# Binder mutations against a Bacillota DUF1048 domain-containing protein

Target sequence, possibly one domain of the full protein: MFKWYKKYREEKRDYKLYKKRIAALPEDYKTAMKAIETYLWNFAKGAGMFEILKNVLEMFENAAADNLELKAVIGDDLAEFADNLLNEYPEETWMDKQRTKLRDSIK

Starting binder, a 67-residue minibinder: MSVENMSKSELVKFAVRLIRSQAKNVNPEEVLEFVLKSSPEEIYESLFKMGLSPFTIYILIKIKRMQ

Backbone model:
């Protein structure tokens, strides 16, 4: 009971911090982060999406602190960048299990 | 799991696995040596050409900063 409630409270705090961190990004990074968020949630199949988004946020914060151009970090195609995030980094994620199930669904 | 909470040794193991899945025949130790000697801009530019994902490249830069 207490363990469950503590986990719930931590997750809620993480989400509030995540939103605050996005708001603190430089405008080009912030625009990209919000676009990626909207894109990925349209295709999200589970709770693991928030972990992916938190990783992208940290990546963007560090790249911005290094004065890197947005395109130097994400490449020339924002949609390709976002699709690569969905392709399971790392392979033992819940998404890899769903991909295996999909592959096995035919023959 | 978020990478913010990973130890350096966990990140190194994670990076090696990602490199091996993304860039066949690339020696992860040589990649790490290059990363340690290079600027973030050089790292992204060179490792993109090698076929490593932006997220893998970020993990390598994170490891560099924990040195």
């Amino acid at each position: 009971m207490f363990k469950w409630y503590k986990k719930y409270r931590e997750e809620k705090r993480d989400y509030k911090l995540y939103k605050k961190r996005i708001a603190a990004l430089p405008e080009d990074y912030k625009t990209a982060m919000k676009a990626i968020e909207t894109y990925l949630w349209n295709f999200a199949k589970g709770a693991g999406m928030f972990e992916i988004l938190k990783n992208v946020l940290e990546m963007f914060e560090n790249a911005a602190a290094d004065n890197l151009e947005l395109k130097a970090v994400i490449g020339d195609d924002l949609a390709e960048f976002a699709d690569n995030l969905l392709n399971e980094y790392p392979e033992e994620t819940w998404m890899d299990k769903q991909r295996t199930k999909l592959r096995d669904s035919i023959k | 799991m978020s990478v913010e909470n990973m130890s350096k040794s966990e990140l190194v193991k994670f990076a090696v696995r990602l490199i091996r899945s993304q860039a066949k025949n690339v020696n992860p130790e040589e990649v790490l040596e290059f990363v340690l000697k290079s600027s973030p801009e050089e790292i992204y530019e060179s490792l993109f050409k090698m076929g490593l994902s932006p997220f893998t490249i970020y993990i390598l830069i994170k490891i560099k900063r924990m040195q």

The site is a largely helical face of the DUF1048 protein. The target's Met59, Leu68, Val73, Phe81, Leu85 and Tyr89 offer hydrophobic surface, flanked by polar Asn55, Asn62 and Asn84 and acidic Glu51, Glu58, Asp66 and Glu88. The starting binder meets it mainly through helices 3 and 4 and its N-terminal loop. All structures and binding effects here are computed, and none is measured by experiment.

## Round 1: Gln22→Ala, Phe48→Ile, Phe55→Val, Arg65→Lys

This form of the binder is predicted to grip the target less tightly than the start. In the starting binder, Phe48 rests on the target's Val73, Phe55 on its Asn55 and Tyr89, and Arg65 bonds to its Asn62 and Asp66; Gln22 has no steady partner. The variant cannot be placed reliably. Losing aromatic surface may hurt, but no mutation can be singled out.

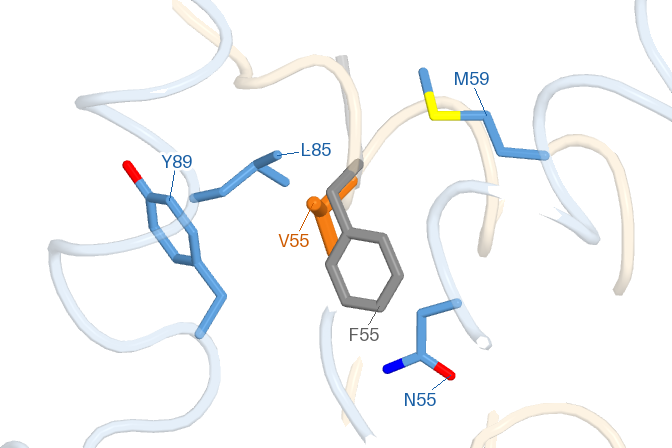
Phe55→Val, overlaid on the earlier pose near target Asn55, Met59, Leu85 and Tyr89, with the old side chain gray, the new one orange and target residues blue. Only one of the repeated predictions is pictured each time, with dashes for its possible hydrogen bonds; only those that persist from model to model count as bonds in the text.

## Round 2: Lys62→Leu

The predicted effect of Lys62→Leu on binding, judged against the running best, is a reduction. The binder's lysine forms a salt bridge with the target's Glu58, which uncharged leucine cannot do. That loss is a plausible cause, though the variant's binding mode is uncertain.

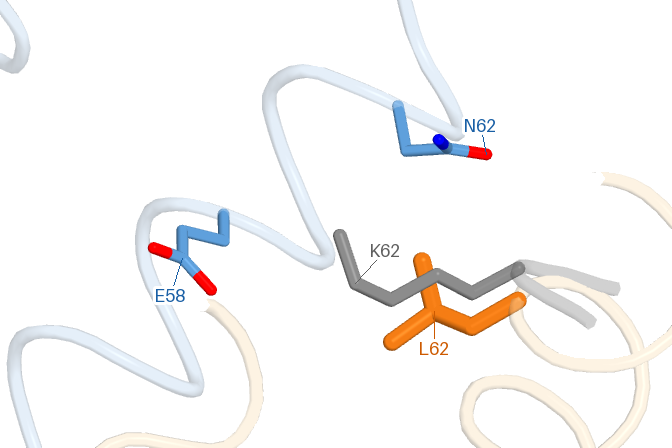
Lys62→Leu beside target Glu58 and Asn62.

## Round 3: Glu4→Leu, Tyr58→Lys

Where these mutations are made, modelled affinity slips. The binder's Glu4 pairs with the target's Arg21, although it also lies near like-charged Glu58. Its Tyr58 hydrogen-bonds to that glutamate and covers the target's Met59 and Asn62. No dependable pose emerges, and either the lost ion pair or the lost ring could be responsible.

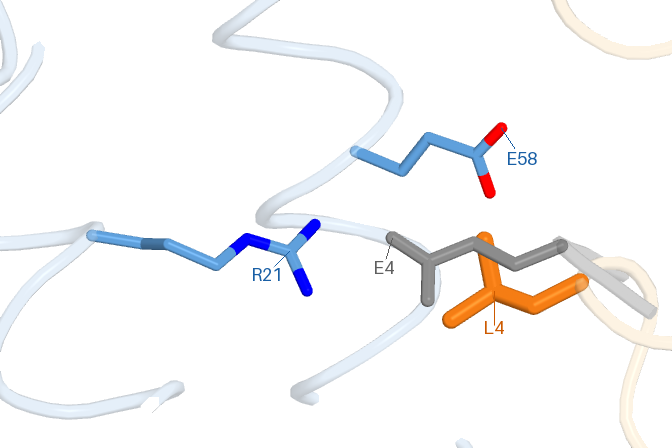
Glu4→Leu, overlaid on the earlier pose near target Arg21 and Glu58.

## Round 4: Tyr44→Phe

Tyr44→Phe is expected to render the binder less sticky toward the target. The tyrosine lies against the target's Leu68 and Val73, and removing only its hydroxyl leaves the docking unresolved. That hydroxyl shows no hydrogen bond to the target, so the contacts do not explain the result.

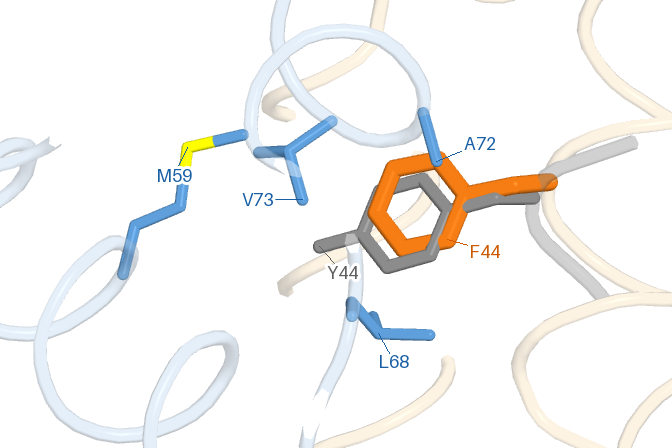
Tyr44→Phe among target Met59, Leu68, Ala72 and Val73.

## Round 5: Met1→Leu, Glu4→Asp, Pro54→Gly, Tyr58→Trp

This combination is a large predicted gain for binding and becomes the running best. The binder's Trp58 spreads across the target's Asn55, Glu58 and Met59, and hydrogen-bonds to Asn62 where tyrosine bonds to Glu58. Gly54 gives up proline's packing on the target's Phe81, only grazing it, Met59 and Val73. Leu1 adds a backbone hydrogen bond to the target's Asn55, while Asp4 loses the Arg21 salt bridge and stays near Glu58.

Elsewhere, the binder's Phe48 reaches the target's Ile74 and Gly75, and its Leu18 meets Glu88, although its Arg65 releases Asn62. A broader ring and a smaller neighbor may let helix 4 seat better, but the credit belongs to the whole set.

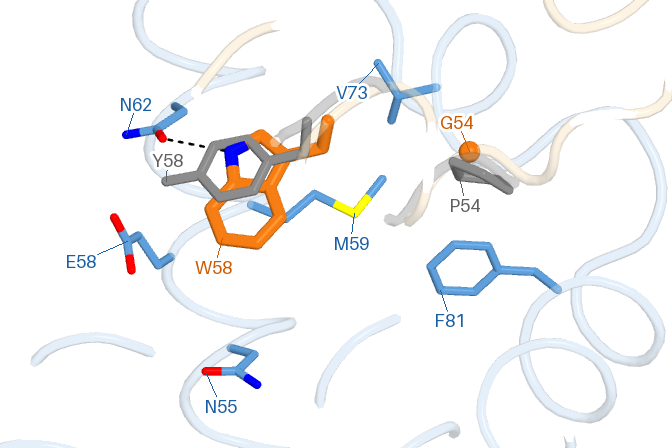
Tyr58→Trp and Pro54→Gly with target Asn55, Glu58, Met59, Asn62, Val73 and Phe81.

## Round 6: Lys24→Pro, Trp58→His

This form is predicted to hold the target less tightly. Binder position 24 makes no lasting contact with either side chain. His58 keeps the target's Glu58 and Met59 but loses tryptophan's Asn55 packing and Asn62 hydrogen bond. The binder's Ser2 gains a bond to the target's Glu51, while contacts from its Val3, Ser53 and Phe55 drop away. The smaller ring probably covers too little, though proline may contribute.

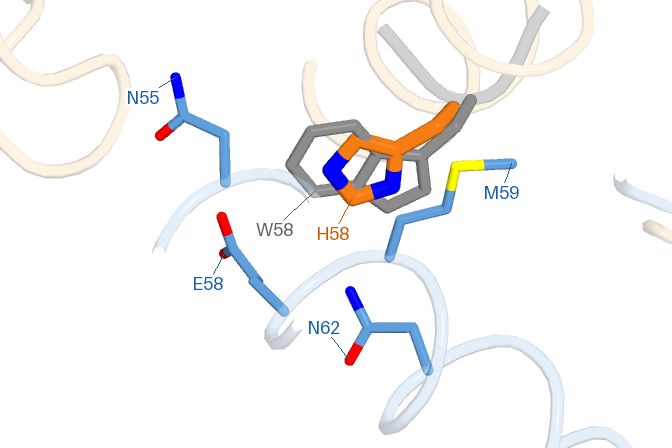
Trp58→His against target Asn55, Glu58, Met59 and Asn62.

## Round 7: Phe55→Thr

The computed effect of Phe55→Thr is a large reduction in binding. The binder's phenylalanine sits among the target's Asn55, Met59, Leu85, Glu88 and Tyr89; with threonine, no credible complex appears. A short, β-branched side chain may neither fill this pocket nor reach its polar rim.

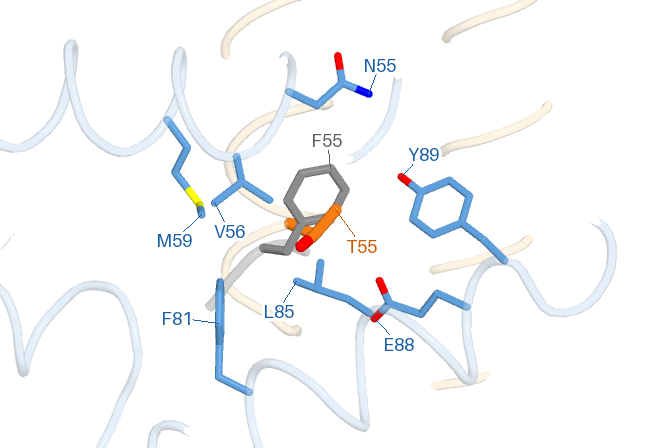
Phe55→Thr among target Asn55, Met59, Leu85, Glu88 and Tyr89.

## Round 8: Ser53→Gly

With Ser53→Gly, predicted affinity falls steeply. The binder's serine touches the target's Asn84 and hydrogen-bonds to Glu88, whereas the glycine variant finds no clear placement. Glycine removes the hydroxyl and may also loosen the loop leading into helix 4.

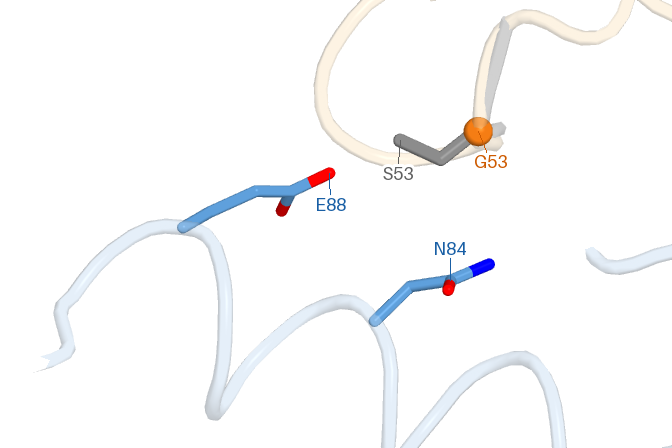
Ser53→Gly, overlaid on the earlier pose near target Asn84 and Glu88.

## Round 9: Glu41→Asp

Glu41→Asp makes the binder less sticky in the prediction. The glutamate leans on the target's Leu68, which aspartate only brushes. Since the charge is unchanged, the missing methylene is the likely cause.

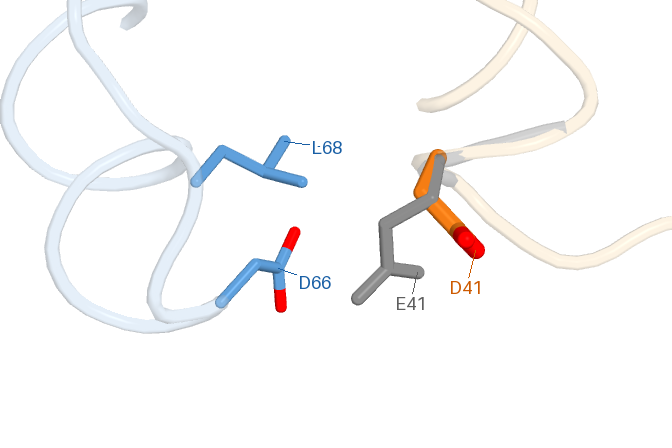
Glu41→Asp near target Asp66 and Leu68.

## Round 10: Ser2→Asn, Tyr44→Lys

This pair is a large predicted loss for binding. The binder's Ser2 only skims the target's Glu51 and Asn55, while its Tyr44 covers Leu68 and Val73. Putting a charge on that hydrophobic patch is the likelier problem, but the pose is unreliable and the mutations are not separated.

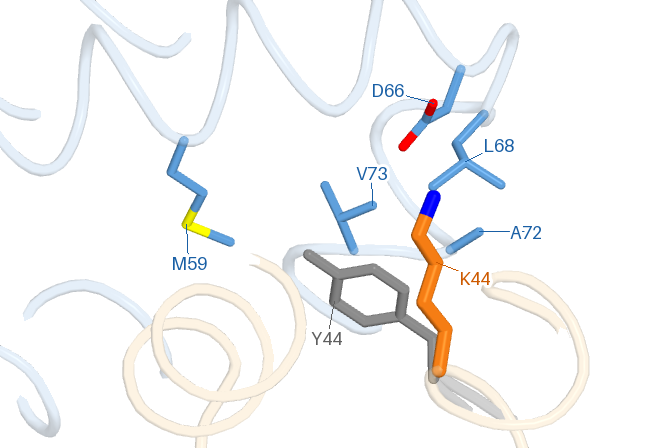
Tyr44→Lys, overlaid on the earlier pose near target Met59, Asp66, Leu68 and Val73.

## Round 11: Ser53→Lys

The Ser53→Lys form is expected to grip far less tightly. Lysine might seem a good partner for the target's Glu88, yet it yields no settled arrangement to replace serine's contacts with Glu88 and Asn84. Together with the glycine result, this suggests a need for a compact hydrogen-bonding group.

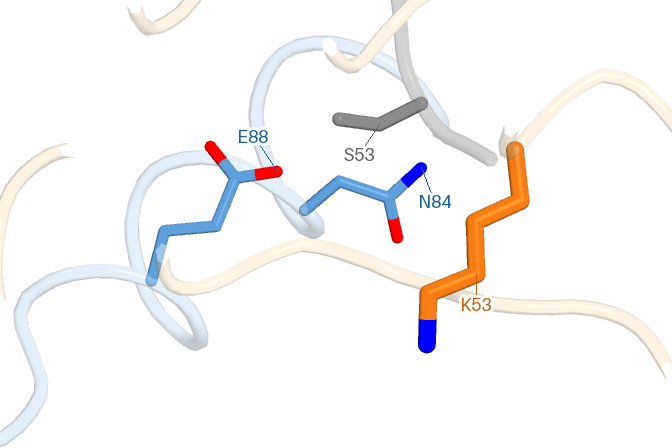
Ser53→Lys, overlaid on the earlier pose near target Asn84 and Glu88.

## Round 12: Phe55→Tyr, Lys62→Asp

Against the running best, the predicted effect is a large reduction in binding. Tyrosine may crowd the binder's Phe55 pocket by the target's Leu85 and Tyr89, and aspartate would turn the salt bridge with the target's Glu58 into repulsion. With no trustworthy pose, neither can be blamed alone.

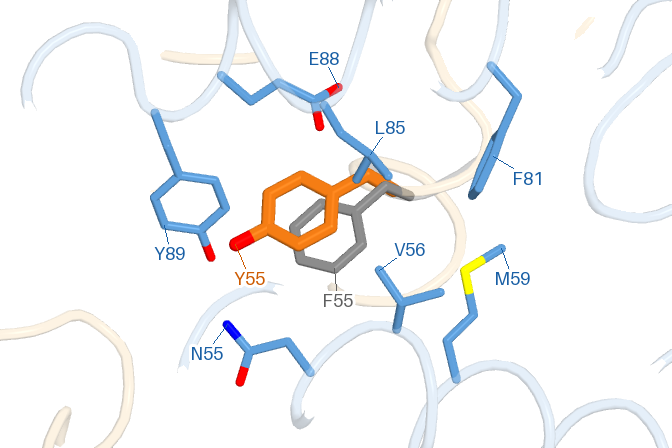
Phe55→Tyr among target Asn55, Met59, Leu85, Glu88 and Tyr89.

## Round 13: Leu18→Lys

Where Leu18→Lys is made, modelled affinity climbs, and the mutation is carried forward. Both side chains lie against the target's Glu88. A positive charge could suit this acidic neighbor, but no salt bridge appears. The binder's Phe14 also leaves the target's Tyr89, and its Trp58 leaves Asn55, so the contacts offer no clear reason for the gain.

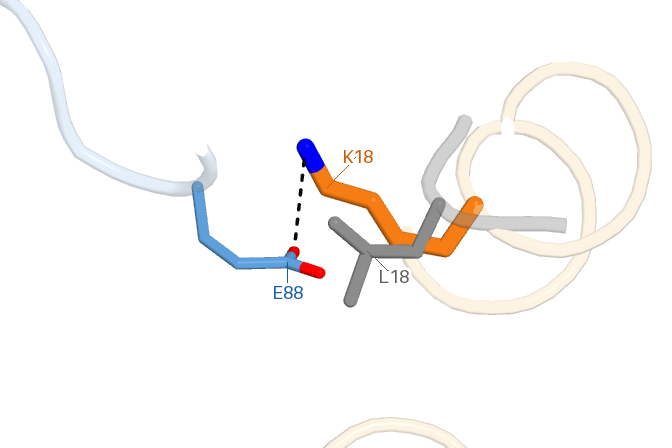
Leu18→Lys beside target Glu88.

## Round 14: Val3→Asn, Phe55→Asn

These mutations render the binder stickier in the prediction, and both join the running best. The binder's new Asn55 keeps phenylalanine's contact with the target's Leu85 and replaces packing on the target's Asn55 and Tyr89 with hydrogen bonds to them and to Glu88. Its amide may satisfy the polar rim in a way threonine cannot, although Val3→Asn could share the credit.

Asn3 loses valine's hold on the target's Asn55, and Leu1 lets go of it too. The binder's Phe14 regains the target's Tyr89 and its Tyr44 reaches Met59, while its Arg65 loses Asp66 and its Asp4 approaches like-charged Glu51.

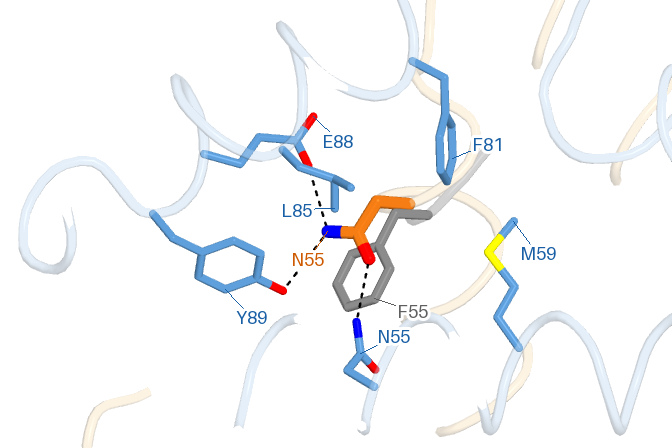
Phe55→Asn among target Asn55, Leu85, Glu88 and Tyr89.

## Round 15: Lys18→Leu

Lys18→Leu is a predicted gain for binding and is kept, undoing round 13. Leucine rests on the target's Glu88 just as lysine does. The binder's Asp4 leaves the target's Glu51, and its Lys62 trades the Glu58 salt bridge for a hydrogen bond to the target's Asn55. The preference at position 18 may depend on the intervening asparagine mutations; neither side chain is consistently favored.

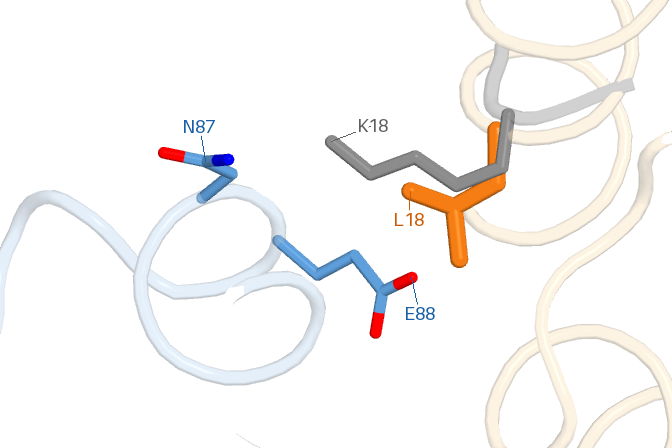
Lys18→Leu near target Asn87 and Glu88.

## Round 16: Asp4→Tyr, Tyr44→Phe

This form has a weaker predicted grip. The binder's Tyr4 meets the target's Glu51 and Tyr89, where aspartate has no steady partner, and its Arg65 recovers Asn62 and Asp66. Phe44 keeps the target's Leu68 and Val73 but loses Met59. Round 4 makes Phe44 the stronger suspect, and added contacts evidently need not improve a design.

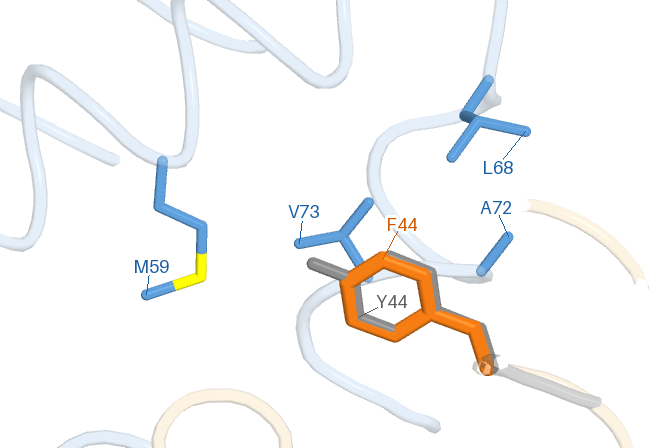
Tyr44→Phe among target Met59, Leu68, Ala72 and Val73.

## Round 17: Gly54→Asn

The computed effect of Gly54→Asn is a large reduction in binding. The binder's glycine lies just off the target's Met59, Val73 and Phe81, and the asparagine variant has no well-defined pose. This close, hydrophobic spot accommodates proline in the starting design but probably resists a protruding amide.

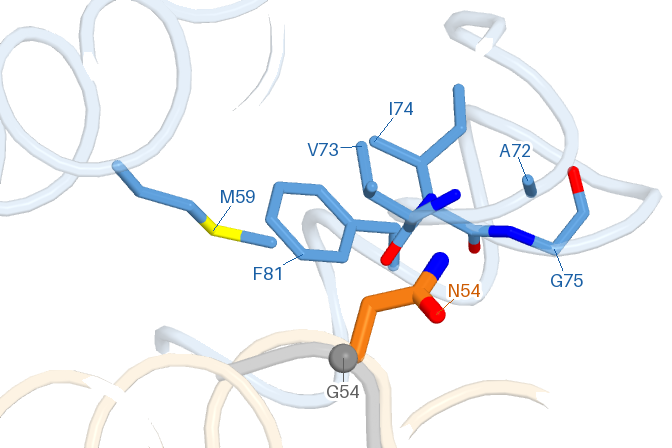
Gly54→Asn, overlaid on the earlier pose near target Met59, Val73 and Phe81.

## The final design and what the target wants

The overall best comes from round 15: LSNDNMSKSELVKFAVRLIRSQAKNVNPEEVLEFVLKSSPEEIYESLFKMGLSGNTIWILIKIKRMQ

It carries Met1→Leu, Val3→Asn, Glu4→Asp, Pro54→Gly, Phe55→Asn and Tyr58→Trp. It is predicted to bind far better than the start, with a confidently modelled interface.

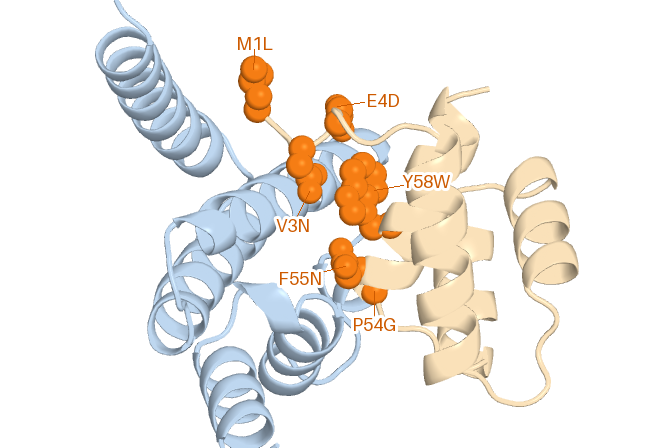
The final complex, with the target pale blue, the binder pale orange and side chains that differ from the start as orange spheres.

The predictions favor aromatic cover on the target's hydrophobic patch: binder Tyr44 on Met59, Leu68 and Val73, Phe48 on Val73 through Gly75, and Trp58 across Glu58, Met59 and Asn62. Beside these, they favor compact hydrogen-bonding side chains, with binder Ser53 at the target's Glu88 and binder Asn55 joining the target's Asn55, Glu88 and Tyr89. The binder's Gln22 also bonds to Glu88. Glycine suits binder position 54, glutamate gives position 41 the reach to meet the target's Leu68, and lysine gives position 62 a long polar arm toward the target's Asn55 or Glu58.

The clearest changes to avoid in the binder, each predicted to weaken binding on its own, are aspartate at 41, phenylalanine at 44, glycine or lysine at 53, asparagine at 54, threonine at 55 and leucine at 62. Histidine or lysine at 58 and lysine at 44 also look unfavorable, though they appear only alongside other mutations.